Interviewer: A binder for the restriction endonuclease from Paenisporosarcina antarctica has to settle on a surface that is part greasy, part polar, with charges close by. How does a nanobody satisfy all of that at once? Here are the sequences, numbered straight along each chain.
Target: MSGIEFEYYLKEFFQKRDYMVELTALSGDQGVDLILIKHNRRIAVQVKRYSQDSKLGNKAIQEVYTGMPYYDCTEAYVITTTEFTNQAVTLASKVGVKLIGRNKLQLLVSTGEIRELDLHL
Starting nanobody: EVQLVESGGGLVQPGGSLRLSCAASGGTSDSYLWGWFRQAPGKEREFVAAIITITGGTAYADSVKGRFTISADNSKNTAYLQMNSLKPEDTAVYYCAKLNSNPGYDWGQGTLVTVSS

Predicted structure:
């Protein structure tokens, strides 16, 4: 699973489900890879690919959350092929960032179900 | 609805400094995200800085990195923008914003900063 293939897969996955999807240009500290747009909702998405046996920490959550105003987004989530630390899960829950880790990602792609990005898994 | 009131704008010479403040009132904040934006005449509003108050994490536009510092004081429900080494290009109306639970952003009315020789 290559990084470019993963981002293109997610873009097409959401486009097929009636989202407009914008890929961001590389920008230094903004922390957003995709913007999902549907019914006036602008959703910032950070995508982190599995490359090692490491978990994503608070930094990923902070980056997408502070990147929201740059892209005029009011919602955010992080999608990864790996897992999140307990600290990252706690922070995301407190600030309302949605998390899709390895298991939720596998379920999402196998079922194709998105419930307004509020996954009830 | 939360009301945001900016203050601290004014006229300053190039190389000078200003500190902007944004006080929130009229409700209880349930979000941890403040932002500063600016709009120069004839241009679109642009992002300047953001802070997540519970961790202190920040983000800055490239044009202001190293010169501007965002901070917040949750006990005073106030955010700040310290602007150093000001340039004529920084001339704009500066707006603060705070993420709300609608969702959306609450906006202040803005404070004018003029940097001129």
């Amino acid at each position: 699973m290559s990084g470019i293939e993963f981002e293109y897969y997610l873009k097409e996955f959401f486009q097929k489900r009636d989202y407009m999807v914008e890929l961001t240009a590389l920008s230094g500290d903004q922390g957003v890879d995709l913007i999902l747009i549907k019914h006036n909702r602008r959703i910032a998405v950070q995508v982190k690919r599995y490359s090692q046996d490491s978990k994503l920490g608070n930094k990923a959550i902070q980056e997408v959350y502070t990147g929201m105003p740059y892209y005029d987004c009011t919602e955010a989530y992080v999608i990864t092929t790996t897992e999140f630390t307990n600290q990252a899960v706690t922070l995301a829950s407190k600030v309302g960032v949605k998390l899709i880790g390895r298991n939720k990602l596998q379920l999402l792609v196998s079922t194709g179900e998105i419930r307004e990005l509020d996954l009830h898994l | 609805e939360v009301q945001l009131v900016e203050s601290g704008g004014g006229l300053v010479q190039p190389g000078g400094s200003l500190r902007l403040s944004c006080a929130a009132s009229g409700g209880t904040s349930d979000s941890y995200l403040w932002g500063w934006f600016r709009q120069a005449p004839g241009k679109e509003r642009e992002f300047v800085a953001a802070i997540i108050t519970i961790t202190g994490g920040t983000a800055y536009a490239d044009s202001v990195k190293g010169r501007f510092t965002i901070s917040a004081d949750n006990s005073k429900n106030t955010a700040y923008l310290q602007m150093n080494s000001l340039k004529p290009e920084d001339t704009a109306v500066y707006y603060c914003a705070k993420l709300n639970s609608n969702p959306g952003y609450d906006w202040g009315q803005g404070t004018l900063v003029t940097v001129s020789s």

Designer: The greasy part of the target's site comes from Y65, M68, P69 and Y70 on one helix, and L91 and V95 on another. Around them sit polar or charged groups: Q62, E63, T66, K94 and the loop residues C73 and T74. Oily side chains can bury against the first group, but the polar groups need partners or they lose out when water leaves. The starting nanobody places L33, F37 and F47 near P69, I52 and L99 near Y65, and I54 near L91, K94 and V95. T55 hydrogen-bonds to Q62, and Y105 to the backbone of C73. All structures and outcomes here are computed; nothing has been measured.

Interviewer: The first variant carries Y32I and T55M, both in the binder's CDR loops. What happens?

Designer: It underperforms the baseline by a wide margin in silico, so the starting design stays. In the baseline, Y32 lies against the target's K94 and V95, while T55 contacts Q62 and L91 and hydrogen-bonds to Q62. With both mutations the model finds no placement it trusts, so no new contacts can be read. Methionine cannot replace threonine's hydrogen bond, which may contribute, but the two mutations are not separated.

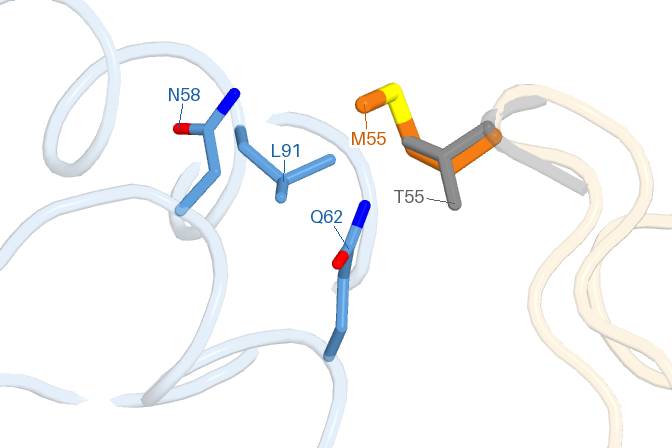
T55M in close-up, with the old side chain in gray, the new one in orange and the target's N58, Q62 and L91 in blue. These views use one predicted model apiece and draw its polar contacts as dashes; the text counts only contacts that most of the models share.

Interviewer: Next come D30S in CDR1 and I52L in CDR2. Does either touch the target?

Designer: The pair is predicted to be beneficial, and the variant becomes the baseline. Residue 30 has no steady contact before or after. At 52, isoleucine sits on the target's Y65 and T66, while leucine sits on Q62 and Y65. T55 loses its packing against Q62 but keeps its hydrogen bond there. Leucine is the same size and just as oily, so the contacts alone don't explain the gain, and D30S may share in it.

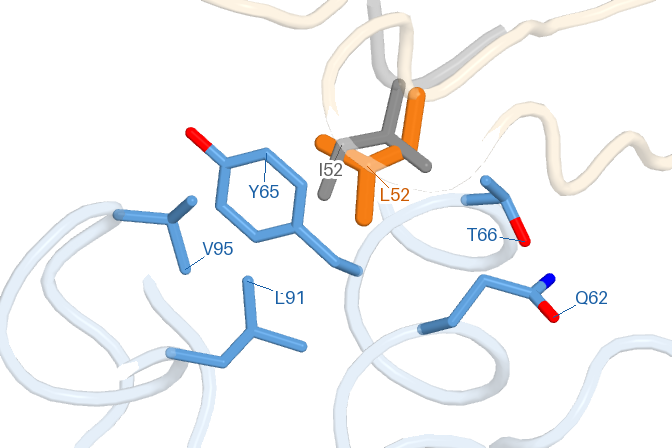
I52L in close-up, with the target's Q62, Y65, T66, L91 and V95.

Interviewer: Now G57R in CDR2 and Y105P in CDR3. What do they do?

Designer: This variant scores far below the baseline in the predictions, and the baseline is kept. G57 only grazes the target's Q62 and T66. Y105 does more, packing on P69 and T74 while its side chain hydrogen-bonds to the backbone of C73. The mutated pair has no reliable pose. Proline has no hydroxyl to make that bond, a likely part of the loss, though G57R could matter too.

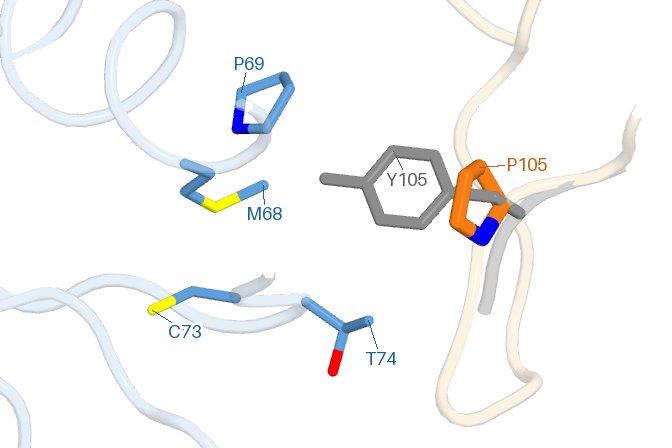
Y105P laid onto the earlier design's pose, with the target's M68, P69, C73 and T74.

Interviewer: Y32W and I51F both bring in larger aromatic rings. How do they fare?

Designer: Predicted to be deleterious, though not drastically; the baseline holds. Y32 now touches the target's K94 and V95 only lightly, and W32 packs on both more firmly. I51 has a faint contact with T66, which F51 loses. So the tryptophan gains contact while the variant as a whole loses ground. The contacts don't settle why, and F51 may be as much to blame as W32.

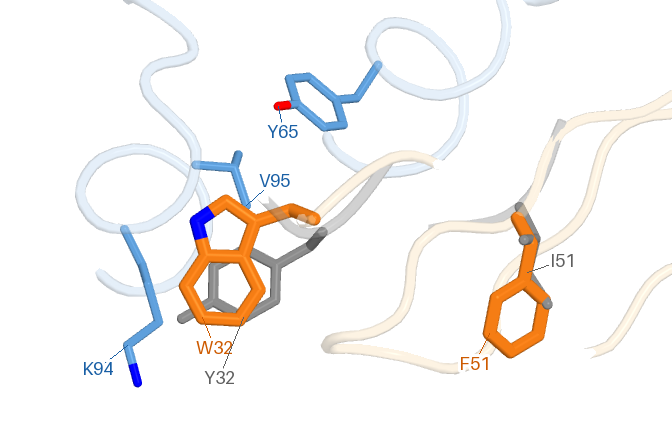
Y32W and I51F in close-up, with the target's Y65, K94 and V95.

Interviewer: A59F and L99D put a large ring in CDR2 and a negative charge in CDR3. And the result?

Designer: A large predicted loss, so the baseline is unchanged. A59 is a small residue resting on the target's T66, and L99 packs on Y65 and T74. The model has no dependable pose once both change. Aspartate probably suits L99's place poorly, since it swaps an oily side chain for a charged one. Phenylalanine is also far bulkier than alanine, and the test cannot divide the blame.

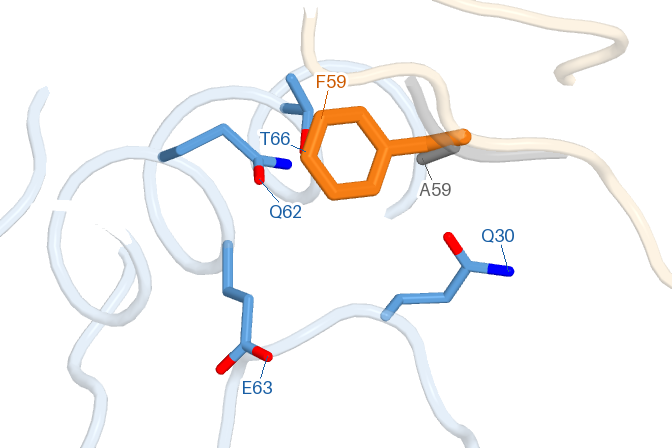
A59F laid onto the earlier design's pose, with the target's Q30, Q62, E63 and T66.

Interviewer: What about Y32F, which removes only a hydroxyl, together with A59T?

Designer: In silico it falls far short of the baseline, which stays in place. Y32 makes its light contact with the target's K94 and V95, and A59 sits on T66; neither contact can be traced in the variant, because its pose is unreliable. Threonine is larger than alanine, and that extra size may be unwelcome beside T66. This variant alone cannot say which mutation costs more.

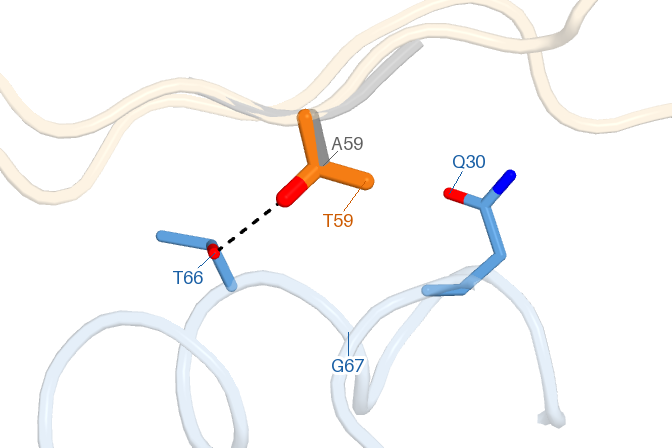
A59T in close-up, with the target's Q30, T66 and G67.

Interviewer: Y32F appears again, now with L99F. Does the new partner change the picture?

Designer: The variant still underperforms in silico, but by less, and the baseline is retained. This time the pose is readable. F32 packs on the target's K94 but no longer touches V95, while F99 reaches Y65, M68 and T74, one residue more than L99 does. Wider contact at 99 doesn't bring a better prediction. Since Y32F keeps a pose here, A59T looks the likelier culprit in the previous variant, although the partners differ.

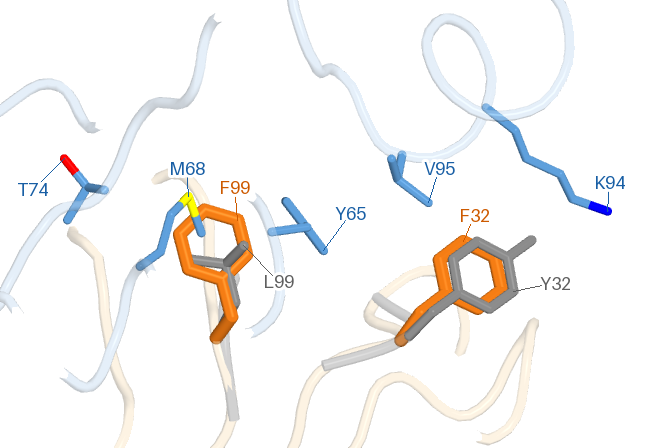
L99F and Y32F in close-up, with the target's Y65, M68, T74, K94 and V95.

Interviewer: P103I and G104I place two oily, branched side chains side by side in CDR3. What follows?

Designer: The pair scores below the baseline in the model, so it isn't carried forward. I103 keeps the packing that P103 has on the target's T74. G104's faint touch on T74 disappears with I104, and nearby L99 lets go of Y65. Replacing glycine with bulky isoleucine may disturb the loop, but P103I changes at the same time, so that remains a guess.

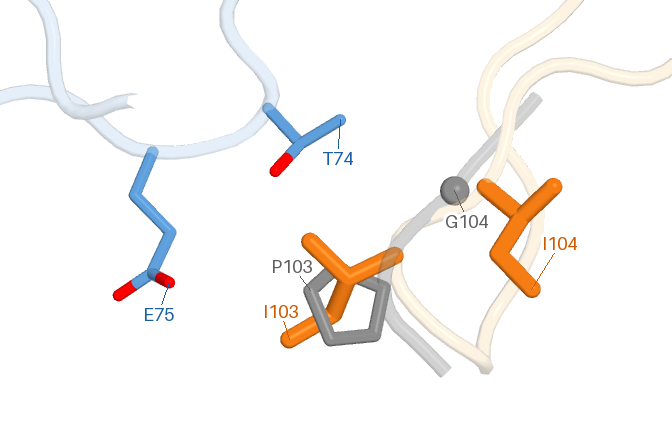
P103I and G104I in close-up, with the target's T74 and E75.

Interviewer: I51V trims one carbon, and Y105F removes one hydroxyl. How much do such small changes matter?

Designer: A great deal, by prediction: the variant ranks far below the baseline, which remains. I51 only brushes the target's T66. Y105 packs on P69 and T74, and its side chain hydrogen-bonds to the backbone of C73. Phenylalanine keeps the ring but cannot make that bond, which plausibly explains much of the drop. The model gives no trustworthy pose to confirm it, and I51V is not ruled out.

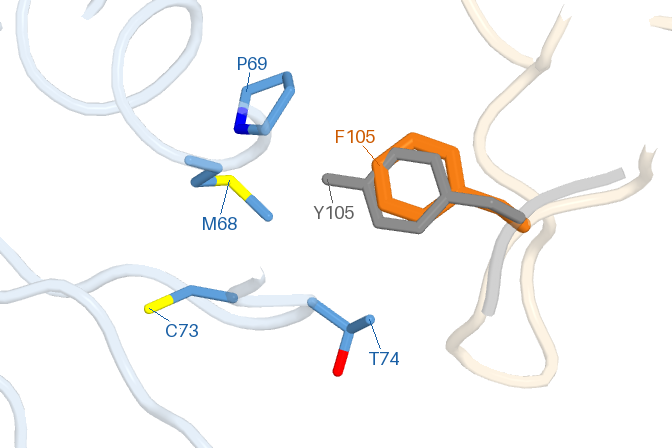
Y105F in close-up, with the target's M68, P69, C73 and T74.

Interviewer: L52I restores the starting residue at 52, and L99R comes with it. What is the verdict?

Designer: Strongly deleterious, according to the predictions, and the baseline stands. L52 packs on the target's Q62 and Y65, and L99 on Y65 and T74. Neither contact can be followed into the variant, which lacks a credible pose. Isoleucine at 52 is placed confidently in the starting design, so the charged arginine at 99 is the stronger suspect. That is an inference, since the two are never tested apart.

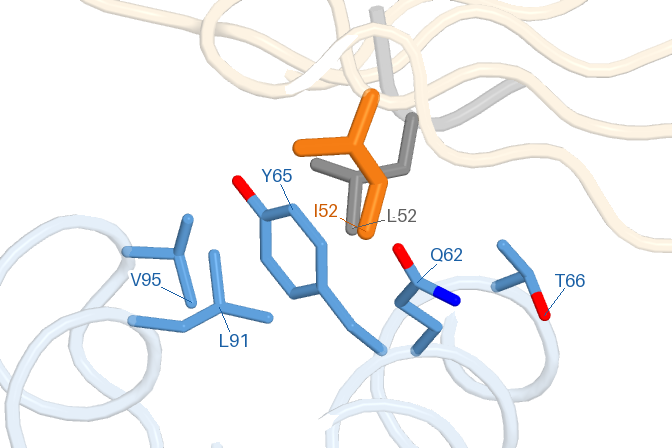
L52I in close-up, with the target's Q62, Y65, T66, L91 and V95.

Interviewer: I54L in CDR2 and G104S in CDR3 are both modest changes. Do they register?

Designer: They do: the variant outperforms the baseline in silico and replaces it. L54 packs on the target's L91 and K94 just as I54 does, and S104 touches T74 as lightly as G104. The differences appear in unchanged neighbors. A50 now packs on T66, T55 packs on Q62 again, and Y105 adds C73. The interface seems to fit more closely overall, but which mutation causes that is unknown.

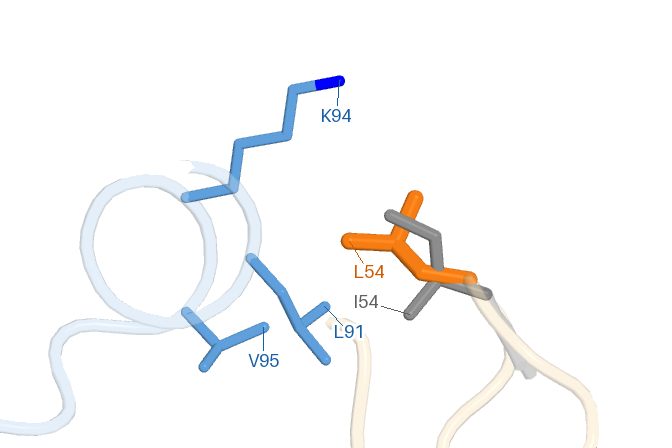
I54L in close-up, with the target's L91, K94 and V95.

Interviewer: A59G makes a small residue smaller still, and S104N enlarges the new serine. Where does that lead?

Designer: To a variant predicted to be worse than the baseline, which is kept. A59 packs on the target's T66, but G59 barely reaches it, as expected when the side chain is removed. N104 has the same slight contact with T74 as S104. Y32 also loses its packing on V95. The weaker contact at 59 fits the result, though S104N cannot be excluded.

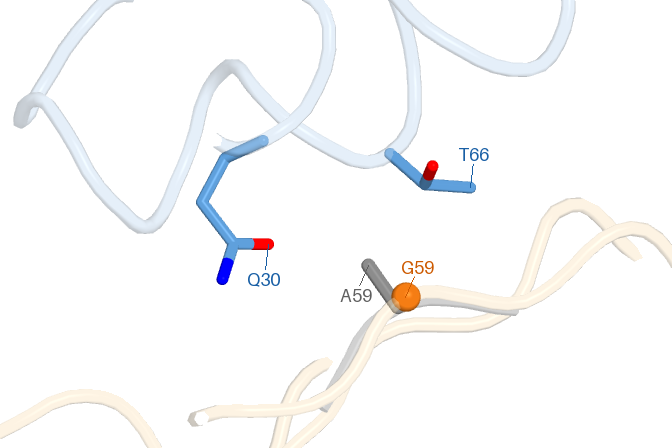
A59G in close-up, with the target's Q30 and T66.

Interviewer: L33Q and L52R replace two leucines with polar or charged side chains. What do the predictions say?

Designer: That the variant is far worse, so the baseline doesn't move. L33 packs on the target's Y65 and P69, and L52 on Q62 and Y65. Both leucines bury oily surface against Y65. Glutamine and arginine are costly to strip of water, a reasonable explanation for the loss. There is no convincing pose to show which matters more.

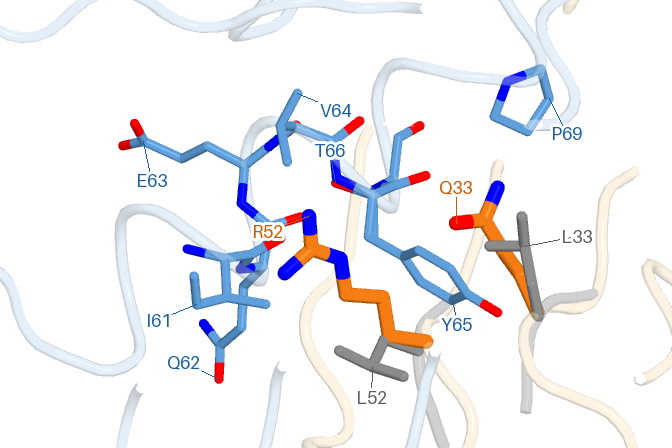
L52R and L33Q laid onto the earlier design's pose, with the target's I61, Q62, E63, V64, Y65, T66 and P69.

Interviewer: L33E puts a negative charge at the same CDR1 position, while L99Y adds a ring in CDR3. The outcome?

Designer: Severely deleterious in the computed ranking; the baseline is untouched. L33 rests on the target's Y65 and P69, and L99 on Y65 and T74, but no binding pose is reliable after the change. Glutamate's charge probably sits badly against the oily surface that L33 covers. Tyrosine at 99 might also be too large, and nothing here isolates it.

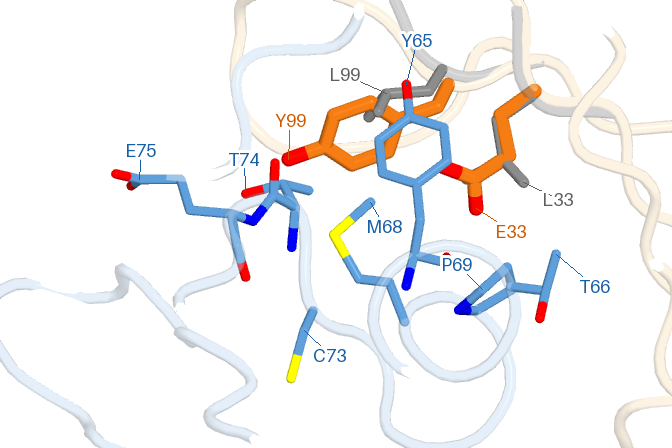
L33E and L99Y laid onto the earlier design's pose, with the target's Y65, T66, M68, P69, C73, T74 and E75.

Interviewer: Then the opposite charge, L33K, paired with L99F. Is it any different?

Designer: No, it also trails the baseline heavily in silico, and the baseline carries on. The same L33 contacts with the target's Y65 and P69, and L99 contacts with Y65 and T74, can no longer be read with confidence. L99F holds a clear pose when paired with Y32F, so lysine at 33 is the likelier problem. Either sign of charge seems unsuited to that spot.

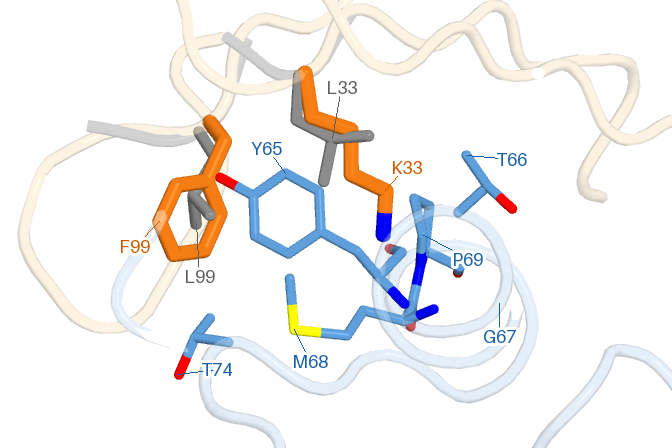
L33K and L99F laid onto the earlier design's pose, with the target's Y65, T66, G67, M68, P69 and T74.

Interviewer: T55H keeps a polar group in CDR2, and L99T shortens the CDR3 side chain. Is that enough?

Designer: Not in the model, where the variant scores far below the baseline and is dropped. T55 hydrogen-bonds to the target's Q62 and packs on Q62 and L91; L99 packs on Y65 and T74. The variant has no sound pose. Histidine is polar but much bulkier than threonine, and threonine is less oily than leucine. Either difference could contribute.

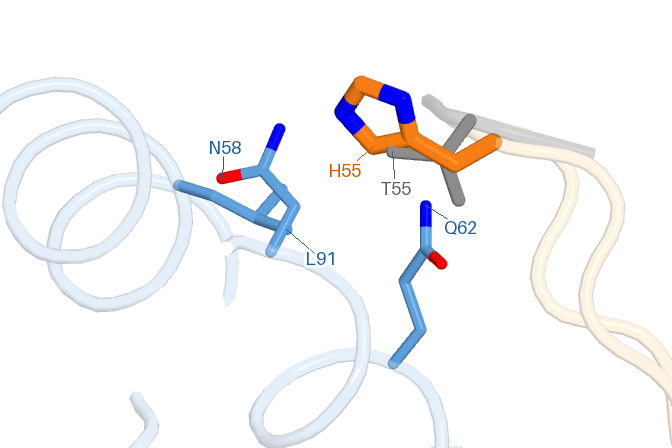
T55H in close-up, with the target's N58, Q62 and L91.

Interviewer: G57Y returns to the CDR2 glycine, this time with a tyrosine, alongside N102R in CDR3. What changes?

Designer: The variant is predicted to be beneficial and becomes the baseline. G57 barely touches the target's Q62 and T66, whereas Y57 packs on Q62, E63 and T66. R102, like N102, has no steady contact. Elsewhere, the backbone of Y32 gains a hydrogen bond to Y65 and L33 adds T66, while L99 gives up Y65. Tyrosine's large, partly polar ring suits this mixed surface, a likely source of the gain, though N102R could also help.

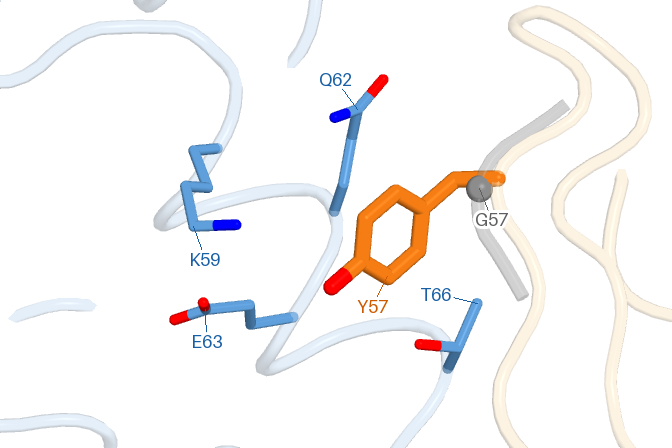
G57Y in close-up, with the target's K59, Q62, E63 and T66.

Interviewer: So which design ends up best overall, and what does it look like?

Designer: That last variant is the best, and it is predicted to be far better than the starting design. It carries D30S, I52L, I54L, G57Y, N102R and G104S.
Final nanobody: EVQLVESGGGLVQPGGSLRLSCAASGGTSSSYLWGWFRQAPGKEREFVAAILTLTGYTAYADSVKGRFTISADNSKNTAYLQMNSLKPEDTAVYYCAKLNSRPSYDWGQGTLVTVSS

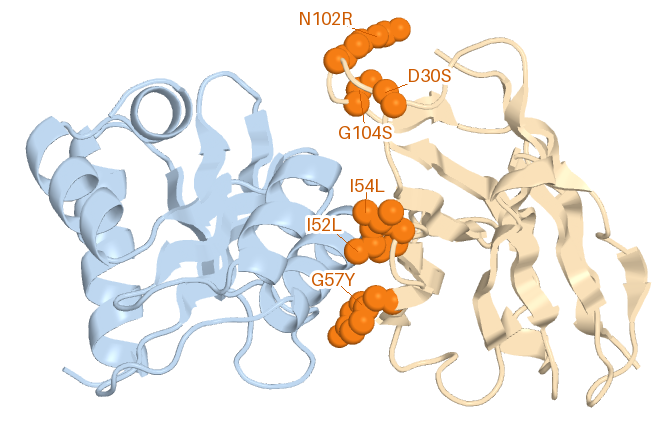
The whole final complex, with the target in pale blue, the binder in pale orange and the side chains that differ from the start as orange spheres.

Interviewer: What does this target want from a binder, then?

Designer: The predictions favor an oily core with a few well-placed polar contacts. On the binder, L33 covers the target's Y65, T66 and P69, and every polar or charged replacement tried there falls far behind, always with a partner mutation. F37 and F47 pack on P69 and are never varied. Leucine is favored at 52 and 54, though its gains come in pairs.

Position 99 also favors leucine. Charged, aromatic and smaller polar replacements all sit in losing variants, even when phenylalanine touches more of the target. A59 should stay small but not vanish: glycine, threonine and phenylalanine all appear in variants that lose.

Among the polar contacts, T55 pairs with Q62, and neither methionine nor histidine is a successful substitute. Y105 needs both its ring and its hydroxyl, as far as the phenylalanine and proline variants can show. Y32 is best left as tyrosine, since isoleucine, phenylalanine and tryptophan all lose in company. Position 57 has room for a tyrosine over Q62, E63 and T66, while arginine there belongs to a failed pair.

The things to avoid are charges in the oily core, extra bulk at 59, and the assumption that more contact means a better prediction. Whether the final nanobody really binds is unknown.